Mutating an antibody against a stress-response A/B barrel protein

The target was a stress-response A/B barrel domain-containing protein from Rhodospirillales.

Target sequence: MAKIAHIVLLGWTAAATDAQQQTCADALAALVGRIPGLVSYSGGPQMSPEPAGSGIDFGFTMIFADAAARDAYLPHPEHQRVIHEAIAPILRTVQVLDYALAD

Starting antibody Fv, numbered sequentially along each chain: VH: EVQLQQSGAELVKPGASVKLSCKASGYTFTSHAIHWVKQRPGQGLEWIGLIAPLLDVAYYNEKFKTRATLTVDKSSSTAYMQLSSLTSEDSAVYYCARNRGQNVLDLLDVWGTGTTVTVSS VL: QIVLTQSPALMAASPGEKVTITCSVSSSISTDDLHWYQQKSETSPKPWIYGTSNLVSGVPIRFSGSGSGTSYSLTISSLEAEDAATYYCQQDEDQSPTFGGGTKLEIK

This is the structural model for those sequences.
């Protein structure tokens, strides 16, 4: 079963505070160990010198043990809590890319 | 071709509720938010709210927040708006409109044909 | 809530004239967050200009948009009969988008 990379790019509203952004980053990182089959997490604020007009302020990569683990994560109560409590209040954009990792 | 097909005209009594539908086709439903907009006869456009199907998150104009409920059915690519406690002020055309791109706040690039709601005394 | 005030509410002009419609915003917004829609009688609104100055595909080049901060405008350099419509500005600076009251443009 191939591992799955789940890559998410987030943009915030102009009113999003540093504290709100940090809370979101911390809440996402804390999902490791709470979500079955979530193997690893890495994420951070935008720091590329290349983005012009991208609107992307934060990005993360989650690696799942397989597609079934990724599928179970999407509706998972802990993930949903992070969405509604930390992400939604400051969200302007979200983009998602999933792909299978080569063994 | 991207289309938003809205449900047919509604005639309702004061105090009732109505649930309007907006069926999307021609694009990946979960990739775009759906906004709802009210237009009274001879009047301007008024934003009611939006729903982001990918995250199943809704945002509302405070004026409508206690009476409007936005939902989606991903399996049928359909967005719904329920409006309760109707008064004559709610007699209007209601549009659904697609948000461009994957932002929840962007140009409304595709509009439905509108559903006329008439609240009769 | 950010309030948009359009001026004039109603105007008439002759073919070939330059027309300018204004949209005043109650607090400063990013130019990326101001859009315009065209609506003709008995039809749904159409996207027309986005991010202040970018024409939606298919919009005639006689249309232009400009502005910053709290003051925005839509200009038609040489009015055509088909431009008769109501024009609405919209802001989406925050999670509570609002529309202007509209400017109805008629042909003399």
């Amino acid at each position: 079963m191939a591992k799955i990379a789940h890559i998410v790019l987030l943009g915030w509203t102009a009113a999003a505070t540093d504290a709100q952004q940090q809370t979101c980053a911390d809440a996402l990182a804390a999902l490791v160990g709470r979500i079955p089959g979530l193997v690893s997490y890495s994420g951070g604020p935008q720091m590329s010198p290349e983005p012009a007009g991208s609107g992307i302020d934060f990005g993360f990569t989650m690696i799942f043990a397989d597609a079934a683990a990724r599928d179970a994560y999407l509706p998972h109560p802990e993930h949903q809590r992070v969405i509604h409590e930390a992400i939604a209040p400051i969200l302007r954009t979200v983009q998602v890319l999933d792909y299978a990792l080569a063994d | 071709e991207v289309q938003l097909q809205q449900s047919g005209a509604e005639l309702v009594k004061p105090g009732a509720s109505v649930k309007l539908s907006c069926k999307a086709s021609g694009y990946t439903f979960t990739s775009h938010a759906i906004h709802w907009v009210k237009q009274r006869p001879g009047q301007g456009l008024e934003w009611i709210g939006l729903i982001a199907p990918l995250l199943d998150v809704a945002y509302y104009n405070e004026k409508f927040k206690t009476r409007a409920t936005l939902t989606v059915d991903k399996s049928s690519s359909t967005a719904y708006m329920q409006l309760s406690s109707l008064t004559s002020e709610d007699s209007a055309v209601y549009y659904c409109a697609r948000n461009r791109g994957q932002n929840v706040l962007d140009l409304l690039d595709v509009w439905g044909t509108g559903t006329t709601v008439t609240v009769s005394s | 809530q950010i309030v948009l005030t359009q001026s004039p509410a109603l105007m008439a002009a002759s073919p070939g004239e330059k027309v300018t419609i204004t949209c005043s915003v109650s607090s400063s917004i990013s130019t990326d967050d101001l859009h315009w829609y065209q609506q003709k009688s008995e039809t749904s609104p159409k996207p027309w200009i986005y991010g202040t100055s970018n024409l939606v595909s298919g919009v005639p080049i006689r249309f232009s948009g400009s502005g910053s901060g709290t003051s925005y405008s839509l200009t038609i350099s040489s009015l055509e009969a088909e431009d008769a419509a109501t024009y609405y500005c919209q802001q989406d600076e925050d999670q509570s988008p609002t529309f202007g009251g509209g400017t109805k443009l008629e042909i003399k």

All structures and binding effects described here were predicted by computation, and none was measured.

Trial 1. Heavy D56→M + heavy Q102→H changed a CDR-H2 residue that grazed target H84 and a CDR-H3 residue that rested against target Q95. Predicted binding improved, and this variant became the working design. Heavy M56 remained peripheral, while heavy H102 kept the packing and added a backbone hydrogen bond with target T93. That bond may have helped secure the loop to the target's strand, although heavy L105 lost its hold on target R92.

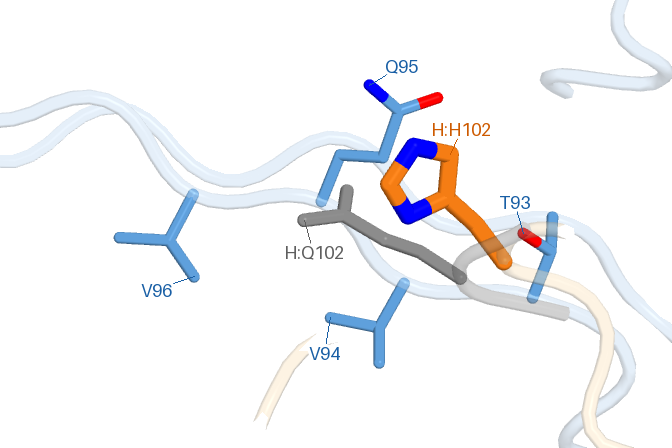
Heavy Q102→H is shown with target T93, V94, Q95 and V96, with the old side chain gray, the new one orange and target residues blue. Here and below, any dashes link polar atoms that lie close in one sampled model; only those that persist from model to model count as bonds in the text.

Trial 2. Heavy V57→H + heavy H102→N replaced a valine lying against target A88 and the newly introduced histidine. Predicted binding was greatly reduced, and no reliable complex could be modelled. A polar ring may have fitted poorly beside the alanine, or asparagine may have been too small to cover target Q95.

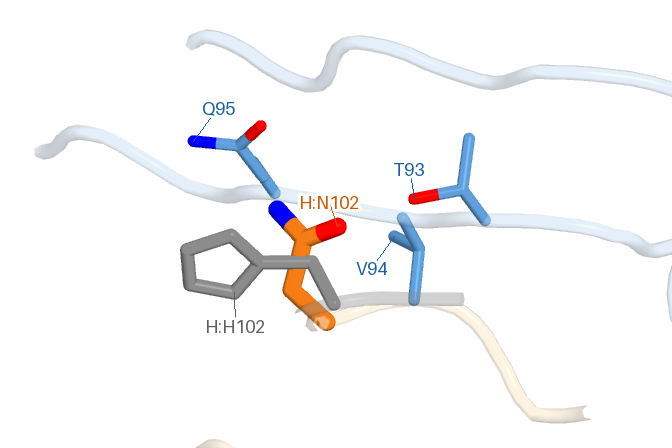
Heavy H102→N is overlaid on the working design's pose near target T93, V94 and Q95.

Trial 3. In heavy L55→H + heavy N103→L, the original leucine touched target I83 and V94, and the asparagine hydrogen-bonded to target T93. The pair sharply reduced predicted binding and left the docking uncertain. Both mutations plausibly mismatched their surroundings, one bringing polarity to a hydrophobic patch and the other removing a hydrogen-bonding amide.

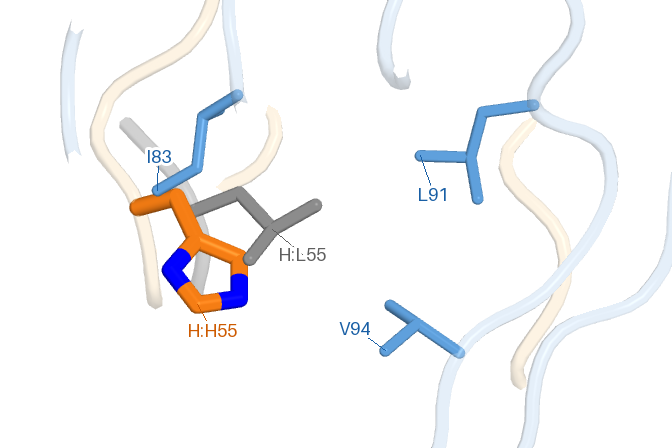
Heavy L55→H is overlaid on the working design's pose near target I83, L91 and V94.

Trial 4. Next came heavy Y59→I + heavy L105→Y + light D92→E. The tyrosine lay against target A88 and hydrogen-bonded to its backbone, the leucine brushed target R92, and the aspartate had no lasting contact. Predicted binding was reduced. Heavy I59 kept the packing but could not form the bond, and the other new residues contributed little contact. Heavy L55 also left target I83, and light Q95 lost its bond to the backbone of target L91. These losses probably outweighed new packing by heavy L54 and V57.

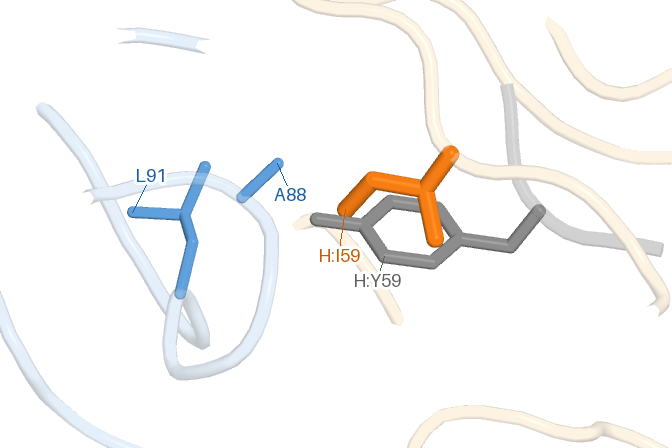
Heavy Y59→I is shown with target A88 and L91.

Trial 5. Heavy L54→T + heavy M56→Q + heavy Y59→F altered three CDR-H2 residues: a leucine seated on target V94 and V96, a methionine skimming target H84, and the tyrosine bonded to target A88. The result was reduced predicted binding. The smaller threonine hardly reached the valines, and the glutamine made no stable contact. Phenylalanine still touched target A88 but lacked the hydroxyl for the bond. Both thinner hydrophobic packing and the missing donor may have mattered.

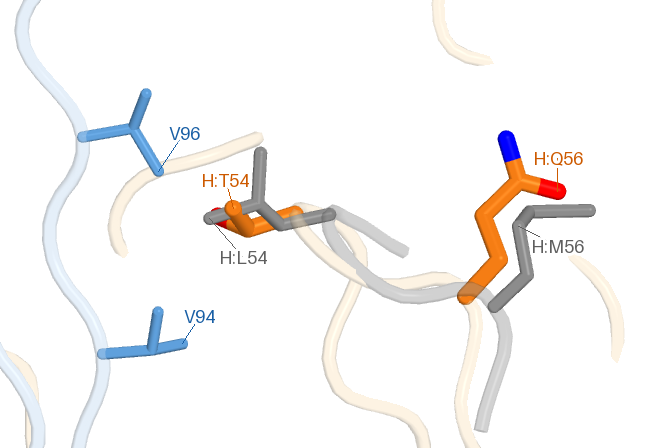
Heavy L54→T and M56→Q are shown with target V94 and V96.

Trial 6. Heavy A33→S + heavy R100→K + heavy H102→Q changed two residues with no steady target contact and the histidine that engaged target T93 and Q95. Predicted binding was reduced. The serine and lysine stayed clear of the target, while the glutamine kept the packing but lost the backbone hydrogen bond with target T93. This mirrored trial 1 and suggested a preference for histidine, though neither trial isolated it.

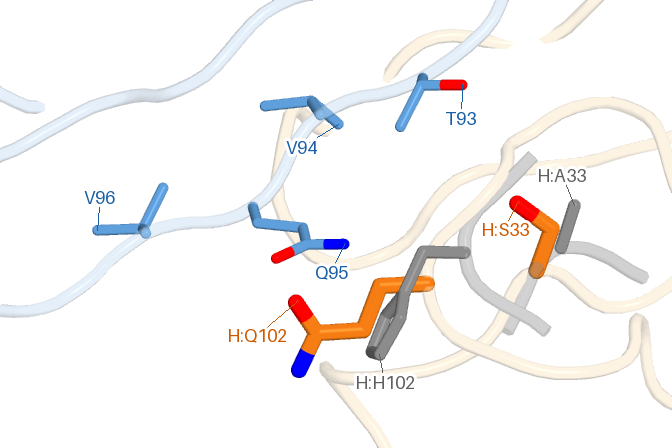
Heavy H102→Q and A33→S are shown with target T93, V94, Q95 and V96.

Trial 7. Heavy Y59→H + heavy V104→T + heavy L105→M involved the tyrosine at target A88 and two CDR-H3 neighbors. The valine nestled against target L91 and R92 and paired backbone to backbone with the arginine, which the leucine only brushed. Predicted binding was much reduced, with no dependable model of the complex. Threonine resembles valine in shape, but its hydroxyl may have been poorly accommodated against nonpolar atoms.

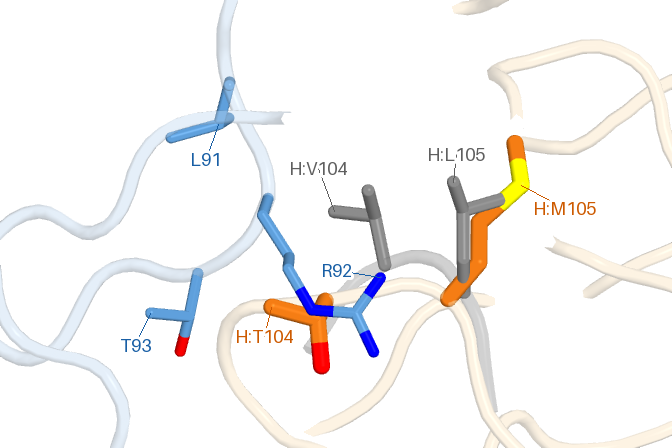
Heavy V104→T and L105→M are overlaid on the working design's pose near target L91, R92 and T93.

Trial 8. Heavy Y59→D + heavy L105→I + light D92→E returned to the positions of trial 4, of which only the tyrosine held the target firmly, at A88. A large reduction in predicted binding followed, and the antibody could not be placed with confidence. Aspartate was the likeliest cause, being short, charged and unable to donate a hydrogen bond to a backbone carbonyl.

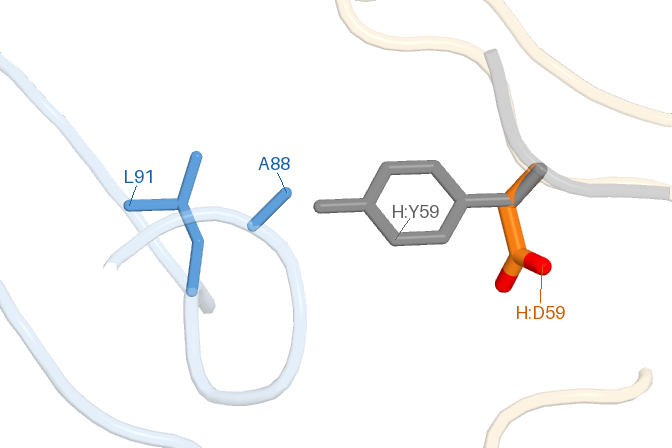
Heavy Y59→D is shown with target A88 and L91.

Trial 9. Heavy A52→L + light D92→S changed residues in CDR-H2 and CDR-L3 that had no persistent contact in the working design. Predicted binding improved, and both mutations were carried forward. The leucine just reached target L91 and V94, and light S92 made a backbone hydrogen bond with target R92. Heavy L105 regained its hold on that arginine, although heavy V104 slipped off target L91. Added hydrophobic bulk and a better fit around the arginine were both plausible explanations.

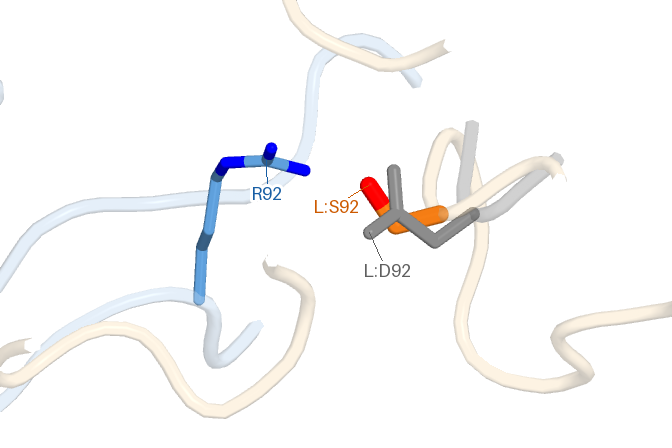
Light D92→S is shown with target R92.

Trial 10. Heavy M56→D + heavy L105→V + light P97→A replaced the methionine near target H84, the leucine now bonded to and leaning on target R92, and a proline without steady contact. The combination improved predicted binding and became the working design. The restored aspartate formed a backbone hydrogen bond with target H84, and heavy V104 again met target L91. Neither heavy V105 nor light A97 held the target, however, and light S92 lost its bond, so the contacts explained the gain only partly.

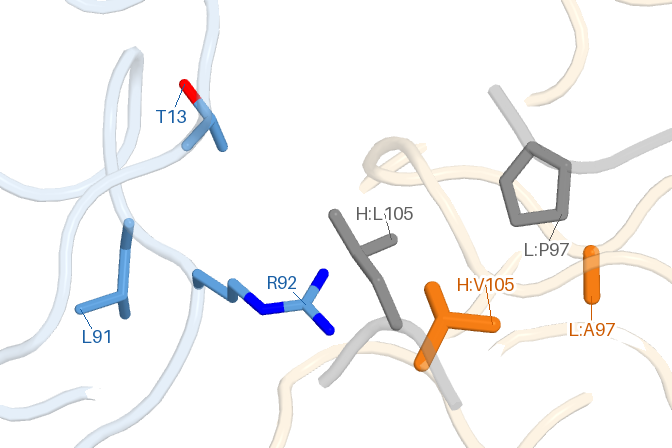
Heavy L105→V and light P97→A are shown with target T13, L91 and R92.

Trial 11. Heavy R100→Y + heavy L107→Y changed two CDR-H3 residues that stood apart from the target. Predicted binding was essentially unchanged, and the working design was retained. Neither tyrosine found a partner, so the added aromatic surface apparently went unused. The bond between heavy D56 and target H84 disappeared without evident cost.

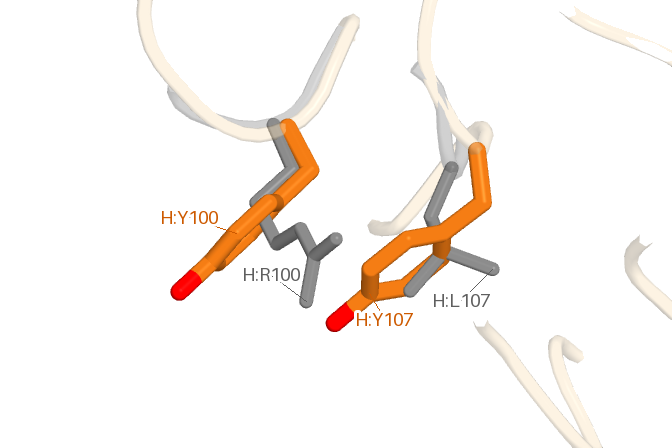
Heavy R100→Y and L107→Y are shown, with no target residue close enough to be drawn.

Trial 12. Heavy L52→F + light E93→F + light Q95→G spanned both chains. The leucine grazed target L91, and the glutamate had a backbone hydrogen bond with target R92. The glutamine lay against target T13 and bonded to the backbones of target A88 and L91. Predicted binding was strongly reduced. Heavy F52 packed against target V94, but heavy L54 lost that contact. Light F93 merely skimmed target A14, and the glycine held nothing. Loss of the light chain's polar attachments probably accounted for much of the decline.

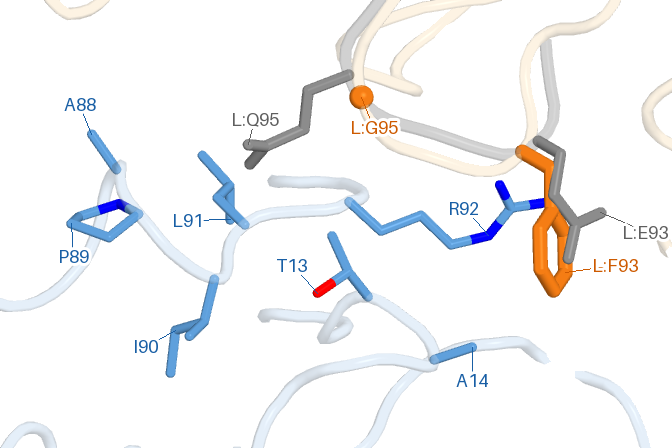
Light Q95→G and E93→F are shown with target T13, A14 and the segment from A88 to R92.

Trial 13. Heavy Y59→L + heavy V104→P replaced the residues that hydrogen-bonded to the backbones of target A88 and R92, respectively. Predicted binding dropped steeply, and no credible complex emerged. Leucine has no side-chain donor, while proline lacks a backbone NH and restricts loop geometry, so both attachments may have been compromised.

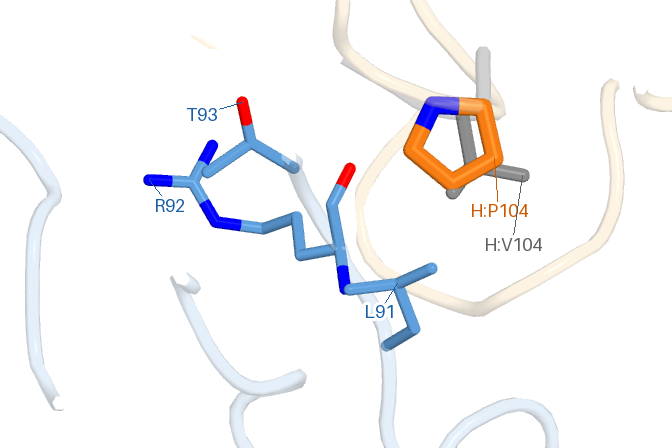
Heavy V104→P is shown with target L91, R92 and T93.

Trial 14. Heavy Y59→H + light S92→E changed the tyrosine at target A88 and a serine that now only brushed target R92. This left predicted binding about the same, and the variant was not adopted. Histidine preserved the bond to the backbone of target A88, though not the packing. The glutamate found no partner, but light D94 gained contacts with target T13, A14 and R92, perhaps offsetting lost CDR-H2 packing. A donor thus seemed the main need at heavy position 59, casting suspicion on the other mutations of trial 7.

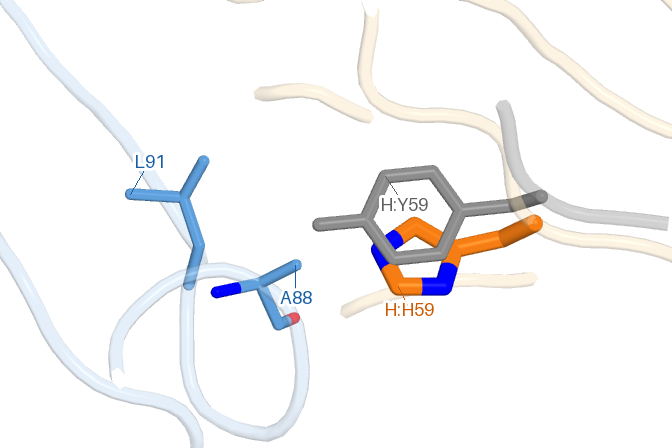
Heavy Y59→H is shown with target A88 and L91.

Trial 15. In heavy L52→D + heavy N103→K, the leucine had lightly touched target L91 and the asparagine had bonded to target T93. Predicted binding was markedly reduced. The aspartate made no lasting contact, and the lysine touched target T93 without bonding, its positive charge close to target R92. Heavy L54 left target V94 and V96, and heavy H102 lost its bond with target T93. Charge repulsion and an acid beside a hydrophobic patch could each have loosened the interface.

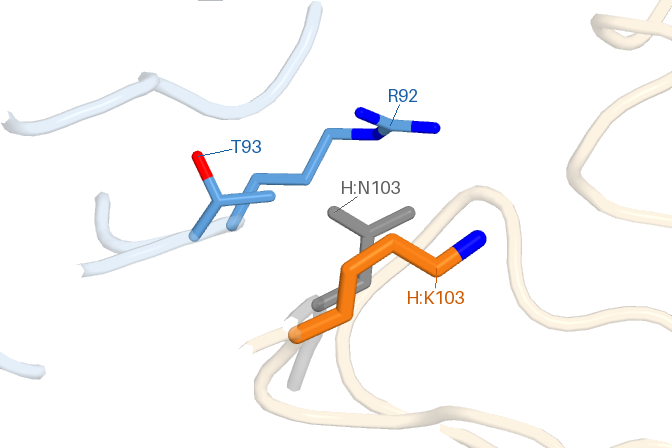
Heavy N103→K is shown with target R92 and T93.

Trial 16. Heavy V57→A + heavy N103→I + heavy V104→A replaced the valine on target H84 and A88, the asparagine bonded to target T93, and the valine on target L91 and R92. Together they reduced predicted binding severely. Heavy A57 made only glancing contacts, and heavy I103 lay against target R92 with no bond to T93. Heavy A104 kept the backbone pairing but lost the packing, suggesting that this pairing needed support from the surrounding side chains.

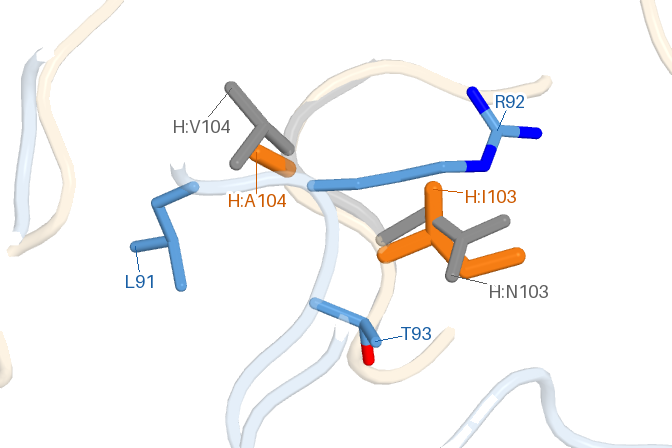
Heavy V104→A and N103→I are shown with target L91, R92 and T93.

The best design was that of trial 10, whose predicted binding was greatly improved over the start and whose interface was modelled with confidence. It carried heavy A52→L + heavy Q102→H + heavy L105→V + light D92→S + light P97→A.

Final sequence: VH: EVQLQQSGAELVKPGASVKLSCKASGYTFTSHAIHWVKQRPGQGLEWIGLILPLLDVAYYNEKFKTRATLTVDKSSSTAYMQLSSLTSEDSAVYYCARNRGHNVVDLLDVWGTGTTVTVSS VL: QIVLTQSPALMAASPGEKVTITCSVSSSISTDDLHWYQQKSETSPKPWIYGTSNLVSGVPIRFSGSGSGTSYSLTISSLEAEDAATYYCQQSEDQSATFGGGTKLEIK

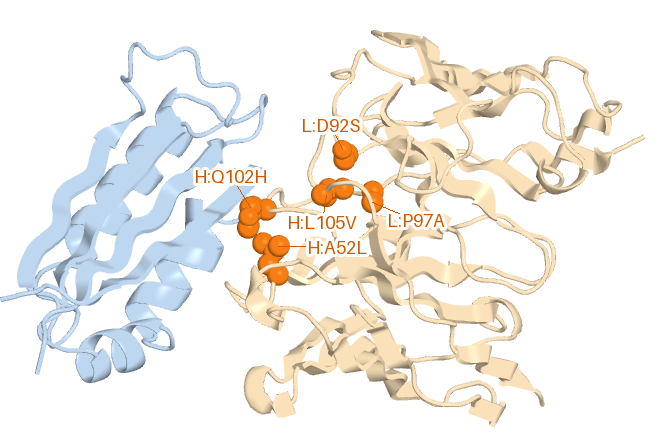
The whole final complex is shown with the target pale blue, the antibody pale orange and the side chains that differ from the start as orange spheres.

Because mutations were always tested in groups, preferences at single positions remained inferences. In CDR-H2, the predictions favored aliphatic side chains large enough to cover the target's nonpolar surface: heavy L54 on target V94 and V96, heavy L55 on target I83, and heavy V57 on target H84 and A88, with heavy L52 nearby. Heavy position 59 called for a donor to the backbone of target A88, either tyrosine or histidine.

Along the target strand from R92 to Q95, the predictions favored heavy H102, which bonded with target T93, V94 and Q95 in the final model. They also favored the neutral amide of heavy N103 at target T93, and heavy V104 for both packing and backbone pairing at target R92. In the light chain, D33 formed a salt bridge with that arginine, E93 made a backbone hydrogen bond with it, and Q95 tied down the backbone of the preceding target loop.

The predictions argued against shrinking the hydrophobic contact residues or making them polar, removing the side-chain hydrogen bonds at heavy 59, heavy 103 and light 95, placing proline at heavy 104, or setting a positive charge beside target R92. Aromatic residues added away from the interface brought no predicted benefit.